Changing a nanobody's interface with a DUF2283 domain-containing protein

The starting design was a 123-residue nanobody that sat against the strands and neighbouring loops of a DUF2283 domain-containing protein, mainly through CDR2 and CDR3. All structures and binding outcomes here were predicted, and none was measured.

Target sequence: MKITYDPEVDILRIIFSNVPIEESDEEKPGVIFDYDQSGNVVGLEITDASQRMDNPRRVEYSINEKSSFL

Starting nanobody: QVQLQESGGGLVQPGGSLRLSCAASGFTSDFAIMSWVRQAPGEGREWVSDILTIVNAKFYADSVKGRFTIARDNVKNTLYLLMDSLKSDDTAVYYCARHDFNTTSRAGSKEHWGQGTQVTVSS

In silico complex, binder last:
Amino acid sequence: MKITYDPEVDILRIIFSNVPIEESDEEKPGVIFDYDQSGNVVGLEITDASQRMDNPRRVEYSINEKSSFL
Amino acid sequence: QVQLQESGGGLVQPGGSLRLSCAASGFTSDFAIMSWVRQAPGEGREWVSDILTIVNAKFYADSVKGRFTIARDNVKNTLYLLMDSLKSDDTAVYYCARHDFNTTSRAGSKEHWGQGTQVTVSS
């Protein structure tokens, strides 16, 4: 997963996979979904990201995984 | 089993405040949009607010911007709607919804809805 923020246009982009984008649609105002040929979401674009997030330049990501035991 | 259950609705005077909760269980992914949607008597459903869970991006309808706050507690897996400066026009059944999107399989995305909680703003 890759996240990029472009401050000149205020767009935060999330790329889930490198599969070619077949179709893009603004499913909700300010959120563009990128779909592959099978309809899976392969990317997202958030417009006006600074208005929707506390800080689009600092994205926190936490994984709460089960630990394996010996 | 996937479940969404709203709580925290009630009767409140104009200018008052309420906090709605939506308890979520049975979800295995953080790839979702969670929403508050309301329906007033005799009207269609009106979108109120979204949160994109992976980055906590928050979206509000113009009618509630500055008065309502969407928030999420990841530890409790609970979505909140903090409602301030309530008006009679805010009277509605408030629904929590979750739209899961598929990033790793050929299955389509799934949409889940709660049963709703009544909010009544009456003078």
């Amino acid at each position: 997963m890759k996240i990029t923020y472009d401050p000149e246009v205020d767009i935060l982009r999330i790329i889930f996979s490198n599969v070619p984008i077949e179709e893009s649609d603004e499913e909700k105002p300010g959120v563009i979904f990128d779909y592959d040929q099978s309809g899976n979401v392969v990317g997202l674009e958030i417009t006006d990201a600074s208005q929707r997030m506390d800080n689009p330049r600092r994205v926190e990501y936490s994984i709460n995984e089960k630990s394996s035991f010996l | 089993q996937v479940q969404l259950q709203e709580s925290g609705g009630g009767l409140v005077q104009p200018g008052g405040s309420l906090r709605l909760s939506c308890a979520a269980s049975g979800f295995t992914s953080d790839f979702a949009i969670m929403s508050w949607v309301r329906q007033a008597p005799g009207e269609g459903r009106e979108w109120v607010s979204d949160i994109l869970t992976i980055v906590n991006a928050k979206f509000y309808a113009d009618s509630v911007k500055g008065r309502f706050t969407i928030a999420r507690d990841n530890v409790k897996n609970t979505l909140y709607l903090l409602m301030d400066s309530l008006k009679s026009d805010d009277t509605a059944v408030y629904y929590c919804a979750r739209h899961d999107f598929n990033t790793t399989s050929r299955a389509g995305s799934k949409e889940h809805w709660g049963q709703g909680t009544q909010v009544t703003v009456s003078s």

Numbering is sequential along each chain and follows no antibody scheme. In CDR2, L52, I54, V55, A57 and F59 covered a largely hydrophobic target surface that included M1, I14, F16, V31, L44, I46 and M53. Binder D50 formed a salt bridge with target K28, and binder K58 paired its backbone with that of target R52. From CDR1, F31 lay on target F16 and I33 on target K28 and F33. CDR3 set F101 among target F16, F33, V41 and L44 and made hydrogen bonds to target N40 and V41. Each candidate was compared with its parent, the best design up to that point.

The first candidate, T53L+K58T+K110Y, was expected to enhance affinity. In CDR2, T53 had made no lasting contact, whereas leucine met the target's terminal L70, as binder A24 and F27 now did too. Binder T58 kept the backbone pairing with target R52 and added a side-chain hydrogen bond to that backbone. CDR3 position 110 stayed clear of the target. Holding the target's tail may have helped, though no change was isolated. All three were carried forward.

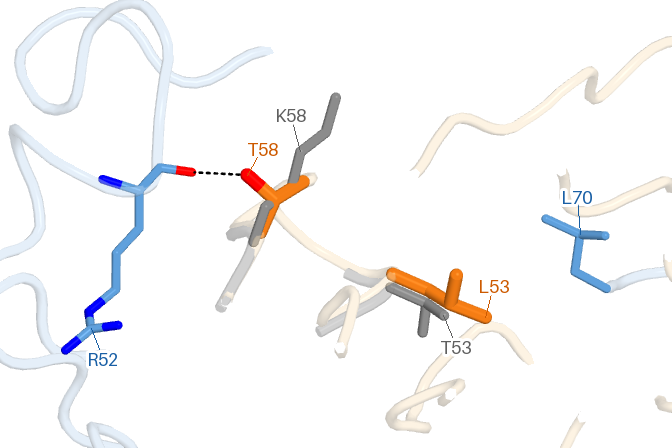
K58T and T53L with target R52 and L70, showing old side chains in gray, new ones in orange and target residues in blue. Throughout, dashed lines are the polar contacts of just the one model drawn; the text goes by what most predictions agree on, which may be fewer bonds.

F27V+I33V+S105R was predicted to reduce affinity. Both CDR1 valines reached less far than their predecessors: V27 kept target F69 but lost L70, and V33 kept target K28 but lost F33. In CDR3, R105 only grazed the target, much as serine had. Binder A24, D30 and M34 also let go of the tail, so thinner hydrophobic coverage was a plausible cause.

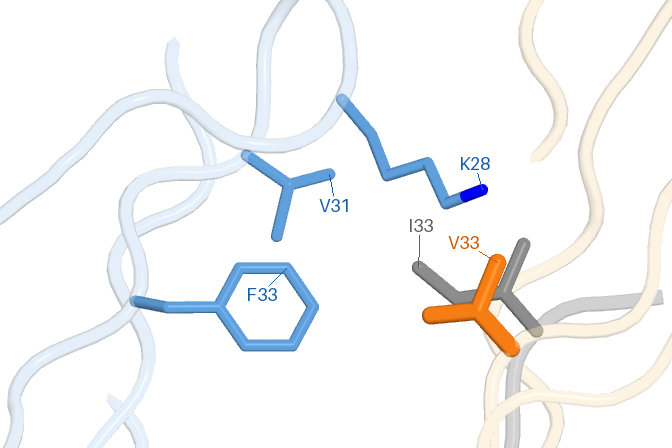
I33V with target K28, V31 and F33.

With V55T+F59M+F101M, expected affinity fell sharply. Binder V55 had nestled against target I14, M53 and V59, but the similarly sized, more polar threonine made only glancing contact. Binder M59 kept target V31 and R52 while losing G30, and M101 merely skimmed the patch that phenylalanine had filled. Each change loosened a central hydrophobic contact, and any of them could have contributed.

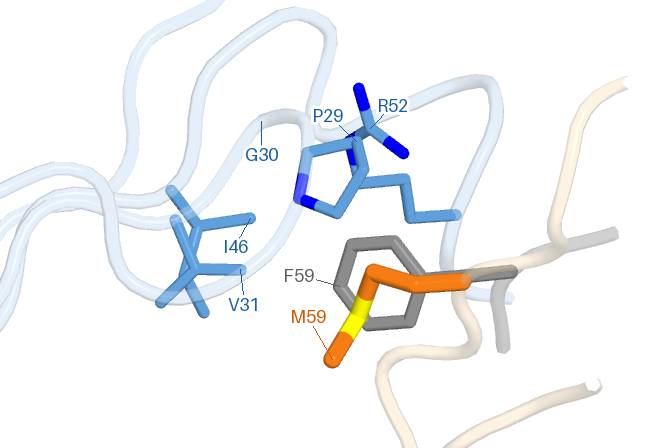
F59M with target P29, G30, V31, I46 and R52.

The next candidate, F27I+R106N, lowered predicted affinity. In CDR1, isoleucine lost the ring's hold on target F69 and L70. In CDR3, R106 had formed a salt bridge with target E23 and leaned on target Y35, and the short, neutral asparagine did neither. The nanobody also shifted on the target, consistent with losing support in both loops.

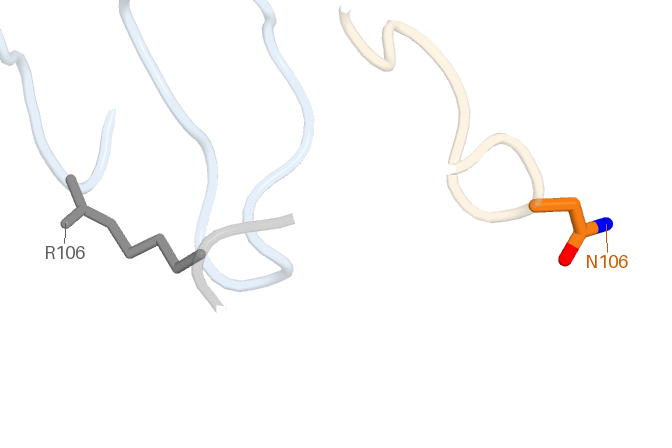
R106N, with the old binder laid onto the new pose and no target residue near enough to draw.

A57Y+T58Y, in CDR2, was expected to reduce affinity. Y57 extended alanine's contact with target M53 to L12, I14 and V59, but Y58 lost threonine's hydrogen bonding to target R52. Binder I33 also left target K28 and F33, and binder L52 left target I46. The extra aromatic surface apparently failed to pay for the disturbed fit.

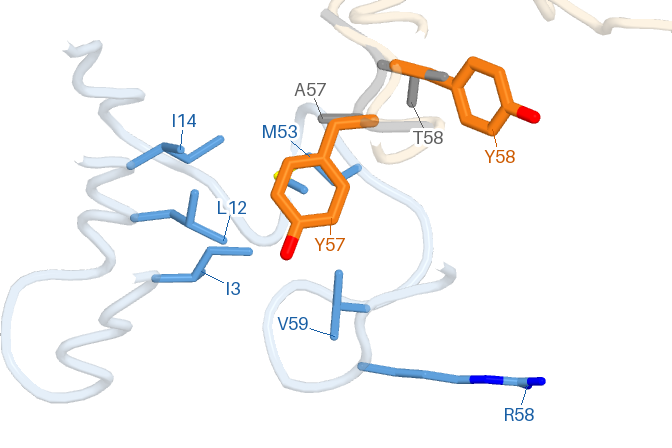
A57Y and T58Y with target I3, L12, I14, M53, R58 and V59, the old binder laid onto the new pose.

For G108F+E111D, the prediction was enhanced affinity. Glycine had offered the target nothing at this point in CDR3, whereas F108 lay against target E27, K28 and F33. A phenyl ring suits such a site, since it can rest on another ring and on the aliphatic stems of charged side chains. Binder W47 and D50 also settled against target K28, and binder H99 against target F33. Position 111 had no stable contact either way, making F108 the likelier contributor. Both changes passed into the new parent.

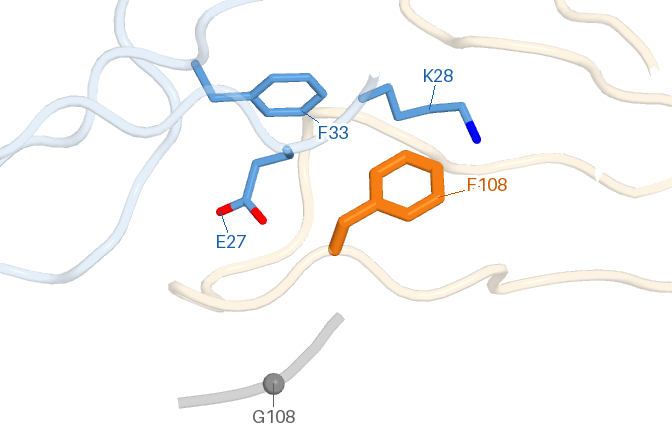
G108F with target E27, K28 and F33, the old binder laid onto the new pose.

A57F+F108Y was expected to reduce affinity greatly. In the parent, A57 had touched target M53 and F108 had covered target E27, K28 and F33. This candidate could not be placed reliably on the target, so there were no new contacts to interpret and no way to divide the loss between the changes.

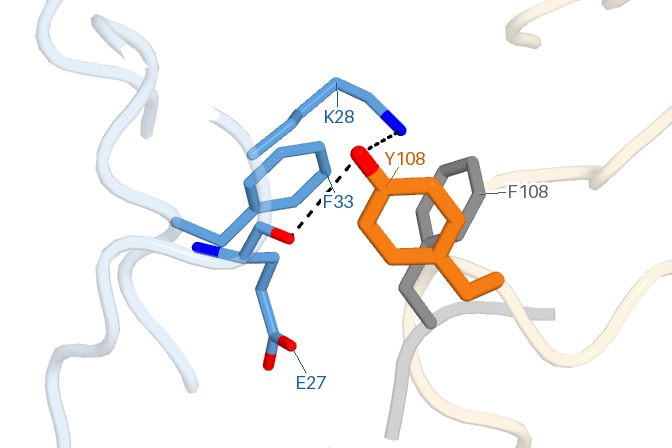
F108Y with target E27, K28 and F33.

F31P+V55Y brought a large drop in predicted affinity. Proline in CDR1 still touched target F16. In CDR2, Y55 kept target M53 and V59 and traded I14 for I3 and L12, while neighbouring binder A57 lost target M53. These contacts hardly explained so large an effect. Tyrosine may have been too bulky for the valine site, or proline may have strained CDR1.

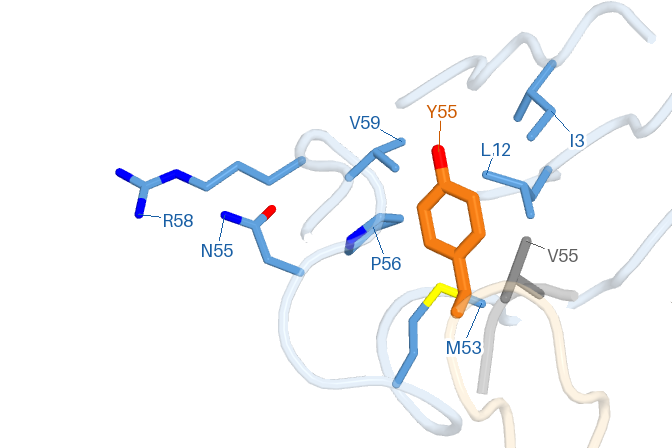
V55Y with target I3, L12, M53, N55, P56, R58 and V59.

The candidate D50E+S105T+Y110E was predicted to bind much more weakly. The parent had held target K28 through a salt bridge from D50 and a hydrogen bond from Y110, which by now reached the interface. E50 kept the charge but lost the bridge, suggesting that side-chain length mattered, and E110 made no lasting contact. Binder position 105 remained peripheral. Dismantling the polar contacts around the lysine was the simplest explanation.

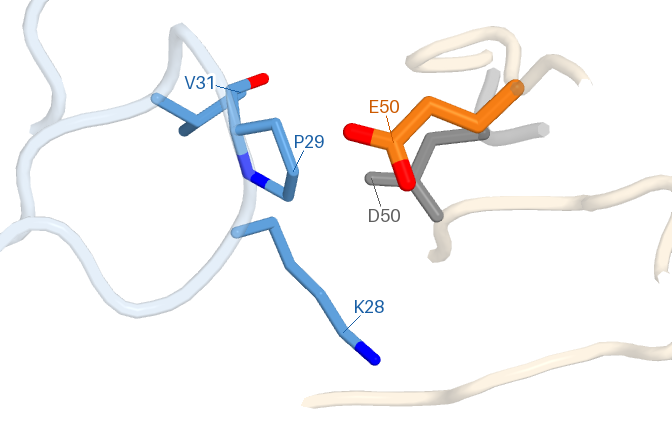
D50E with target K28, P29 and V31.

N56Q+F108N was expected to reduce affinity steeply. In CDR2, glutamine brushed target R52 just as asparagine had. N108, however, gave up the ring's contacts with target K28 and F33 and only grazed E27. Binder R106 found salt bridges to target D25 and E27 while losing hydrogen bonds to target Y35 and D36. A small polar side chain seemed a poor substitute for the ring at 108.

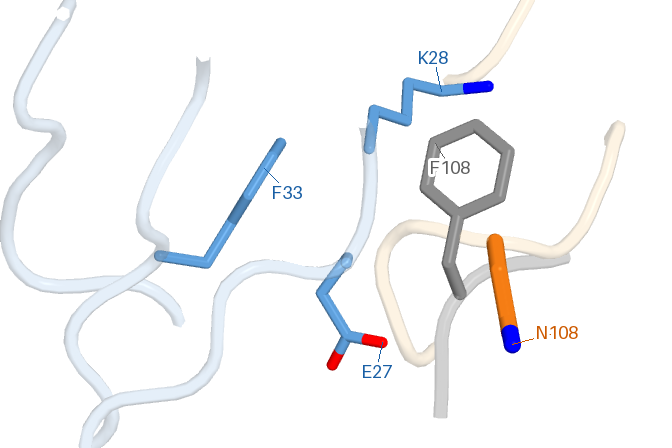
F108N with target E27, K28 and F33.

D30S+R98H+A107G left expected affinity essentially unchanged. In CDR1, S30 lightly touched target S62 and S67, where aspartate had had no stable partner, and CDR3 position 98 stayed out of contact. Binder G107, replacing an alanine that grazed target E27, gained a backbone hydrogen bond to target Y35 as binder R106 lost its own. The exchange looked roughly even, and the parent was retained.

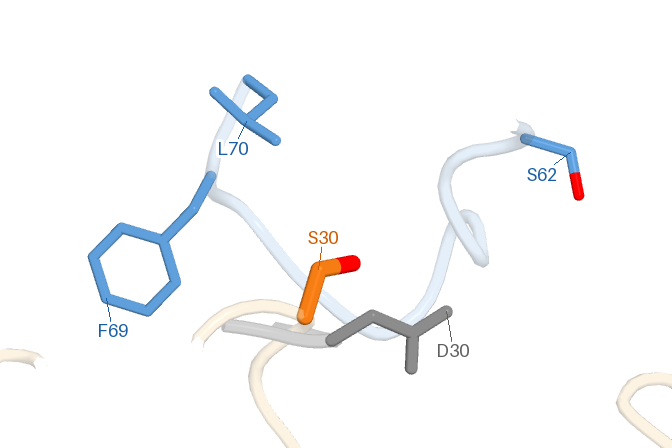
D30S with target S62, F69 and L70.

With F31N+L53V+A107P, predicted affinity was much reduced. Binder N31 still met target F16, though with a smaller, polar side chain, and position 53 had no firm contact in either this parent or the candidate. In CDR3, P107 went beyond alanine's light touch to lie against target E27, F33 and Y35. Elsewhere, binder I54 lost target F16 and binder H99 lost target F33. Poorer coverage of F16 may have outweighed the gains.

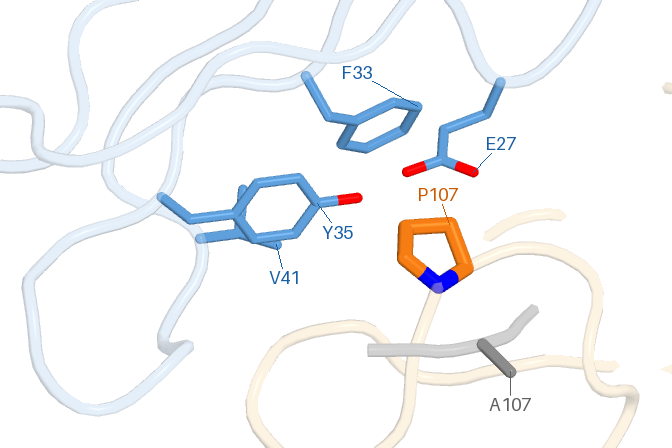
A107P with target E27, F33, Y35 and V41, the old binder laid onto the new pose.

T28I+F31Y+T58I was expected to reduce affinity. Little altered at the changed sites: binder position 28 stayed off the target, Y31 kept target F16, and I58 preserved the backbone pairing with target R52. The losses came elsewhere, with binder F59 leaving target I46 and binder F108 leaving target F33. The contacts did not reveal which change was responsible.

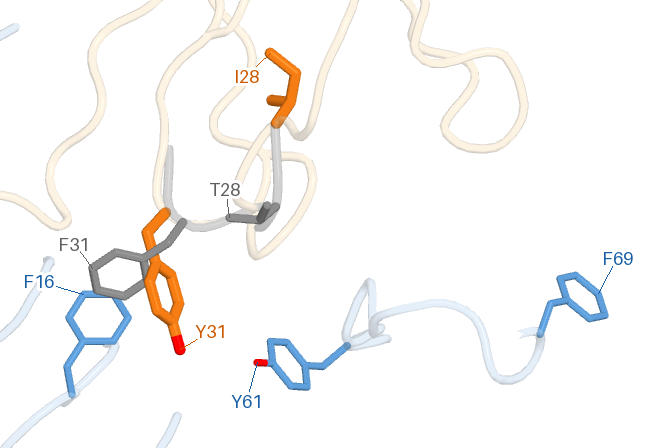
F31Y and T28I with target F16, Y61 and F69.

The CDR3 pair S105T+F108Y weakened predicted binding. T105 lost serine's faint contacts with target Y35 and G39, and Y108 kept target F33 but lost E27 and K28. The whole nanobody moved, bringing its F31 onto target F33, V41 and L44 and drawing its L52 off target L44. The added hydroxyl at 108 may have been hard to accommodate, although the threonine could also have contributed.

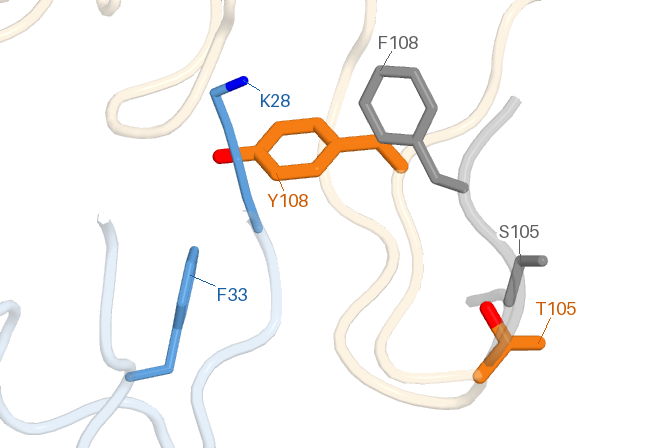
F108Y and S105T with target K28 and F33, the old binder laid onto the new pose.

N56G+A107P was expected to enhance affinity. Neither new residue gripped the target: G56 brushed target R52, as asparagine had, along with M53, and P107 lost alanine's slight contact with target E27. Binder D30 gained target F69 and binder W47 gained target P29, while binder V55 and A57 lost target M53. The contacts gave no clear explanation, but glycine permits unusual backbone angles and proline restricts them, so loop shape may have mattered. Both changes were carried forward, and the earlier loss with A107P now appeared to depend on its companions.

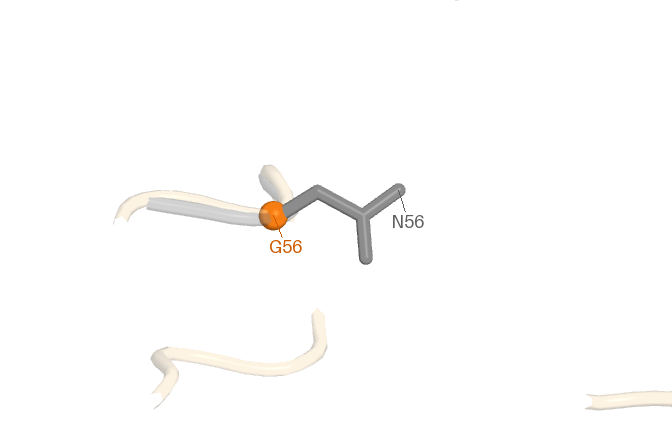
N56G, with no target residue near enough to draw.

Made on this new parent, S105T+F108Y was again predicted to reduce affinity. T105 lost serine's light contacts with target G39 and N40, and this time Y108 kept target E27 and K28 but lost F33. Target K28 also lost its salt bridge to binder D50 and its hydrogen bond to binder Y110. On both parents, then, the tyrosine covered only part of the phenylalanine's site.

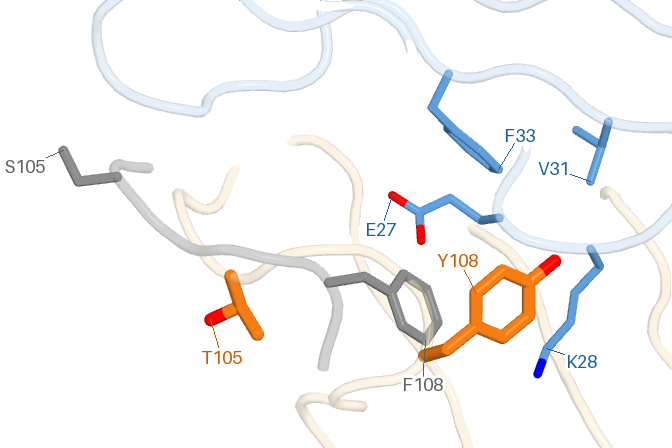
F108Y and S105T with target E27, K28, V31 and F33, the old binder laid onto the new pose.

For D50G+L52I+I54R, all in CDR2, the expected loss of affinity was large. No trustworthy binding arrangement emerged, so only the parent's contacts offered clues. Glycine removed the carboxylate that had paired with target K28, isoleucine reshaped the side chain lying on target L44 and I46, and arginine put a charge where I54 had met target M1 and F16. Any of these could have been costly.

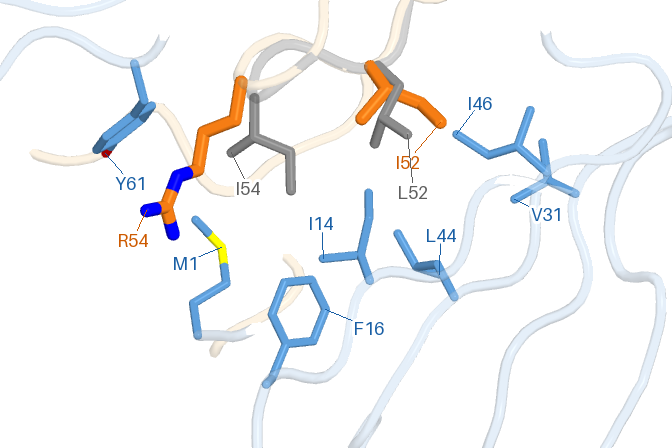
I54R and L52I with target M1, I14, F16, V31, L44, I46 and Y61, the candidate laid onto the parent's pose.

T28L+F59S was predicted to reduce affinity markedly. Binder F59 had spread across target G30, V31, I46 and R52. Serine instead made hydrogen bonds to target R52 and the backbone of target P29, probably a poor return for the buried ring. In CDR1, L28 lost threonine's light contacts with target S67 and F69, and binder A24 and F27 released the tail, so either change may have done harm.

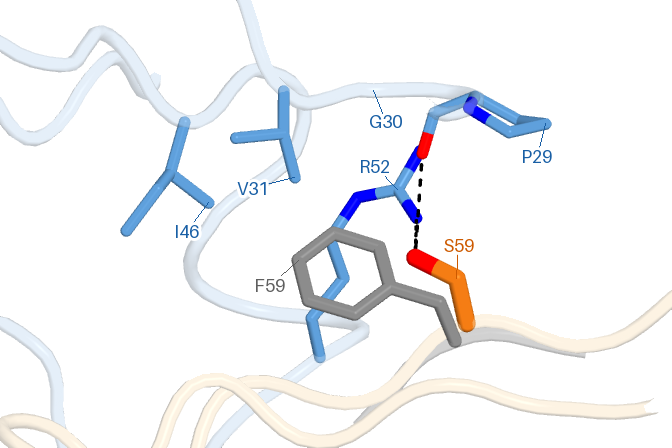
F59S with target P29, G30, V31, I46 and R52.

The best design overall was therefore the one carrying T53L+N56G+K58T+A107P+G108F+K110Y+E111D. It was expected to have much higher affinity than the starting nanobody, although its interface was predicted with only moderate confidence.

Final nanobody: QVQLQESGGGLVQPGGSLRLSCAASGFTSDFAIMSWVRQAPGEGREWVSDILLIVGATFYADSVKGRFTIARDNVKNTLYLLMDSLKSDDTAVYYCARHDFNTTSRPFSYDHWGQGTQVTVSS

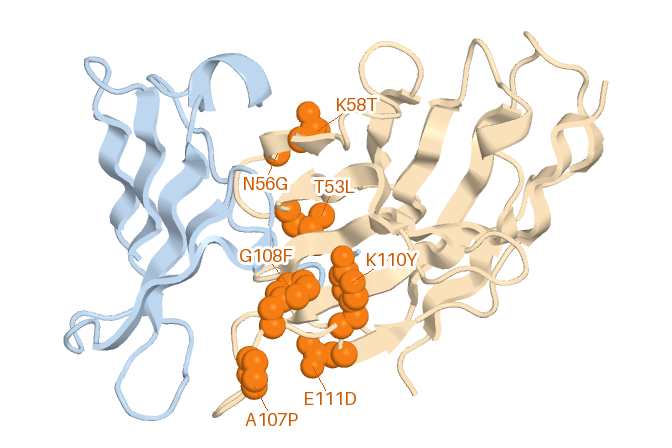
The whole final complex, with the target in pale blue, the binder in pale orange and side chains that differ from the start as orange spheres.

The predictions favored a binder that covered this target's hydrophobic face with closely fitting nonpolar side chains. That meant aliphatic L52, I54 and V55 against target L44, I46, M1, F16, I14 and V59, and phenylalanines at binder positions 31, 59 and 101 over target F16, V31 and F33. Around target K28 they favored a short acid at binder position 50, a hydrogen-bonding tyrosine at 110 and a plain phenyl ring at 108 that also reached target E27 and F33. At the edges, the preferred design bonded T58 to the backbone of target R52 and held the tail residues F69 and L70 with F27, L53 and nearby framework. Glycine at 56 and proline at 107 were favored as a pair, perhaps for loop shape.

Because changes always came in groups, the cautions for single positions remain inferences. The predictions went against candidates that shrank the contacting phenylalanines, put polar or charged groups at binder positions 54 and 55, crowded rings into 55, 57 or 58, replaced D50, or added a hydroxyl to the ring at 31 or 108. New polar contacts at the rim did not make up for lost hydrophobic packing.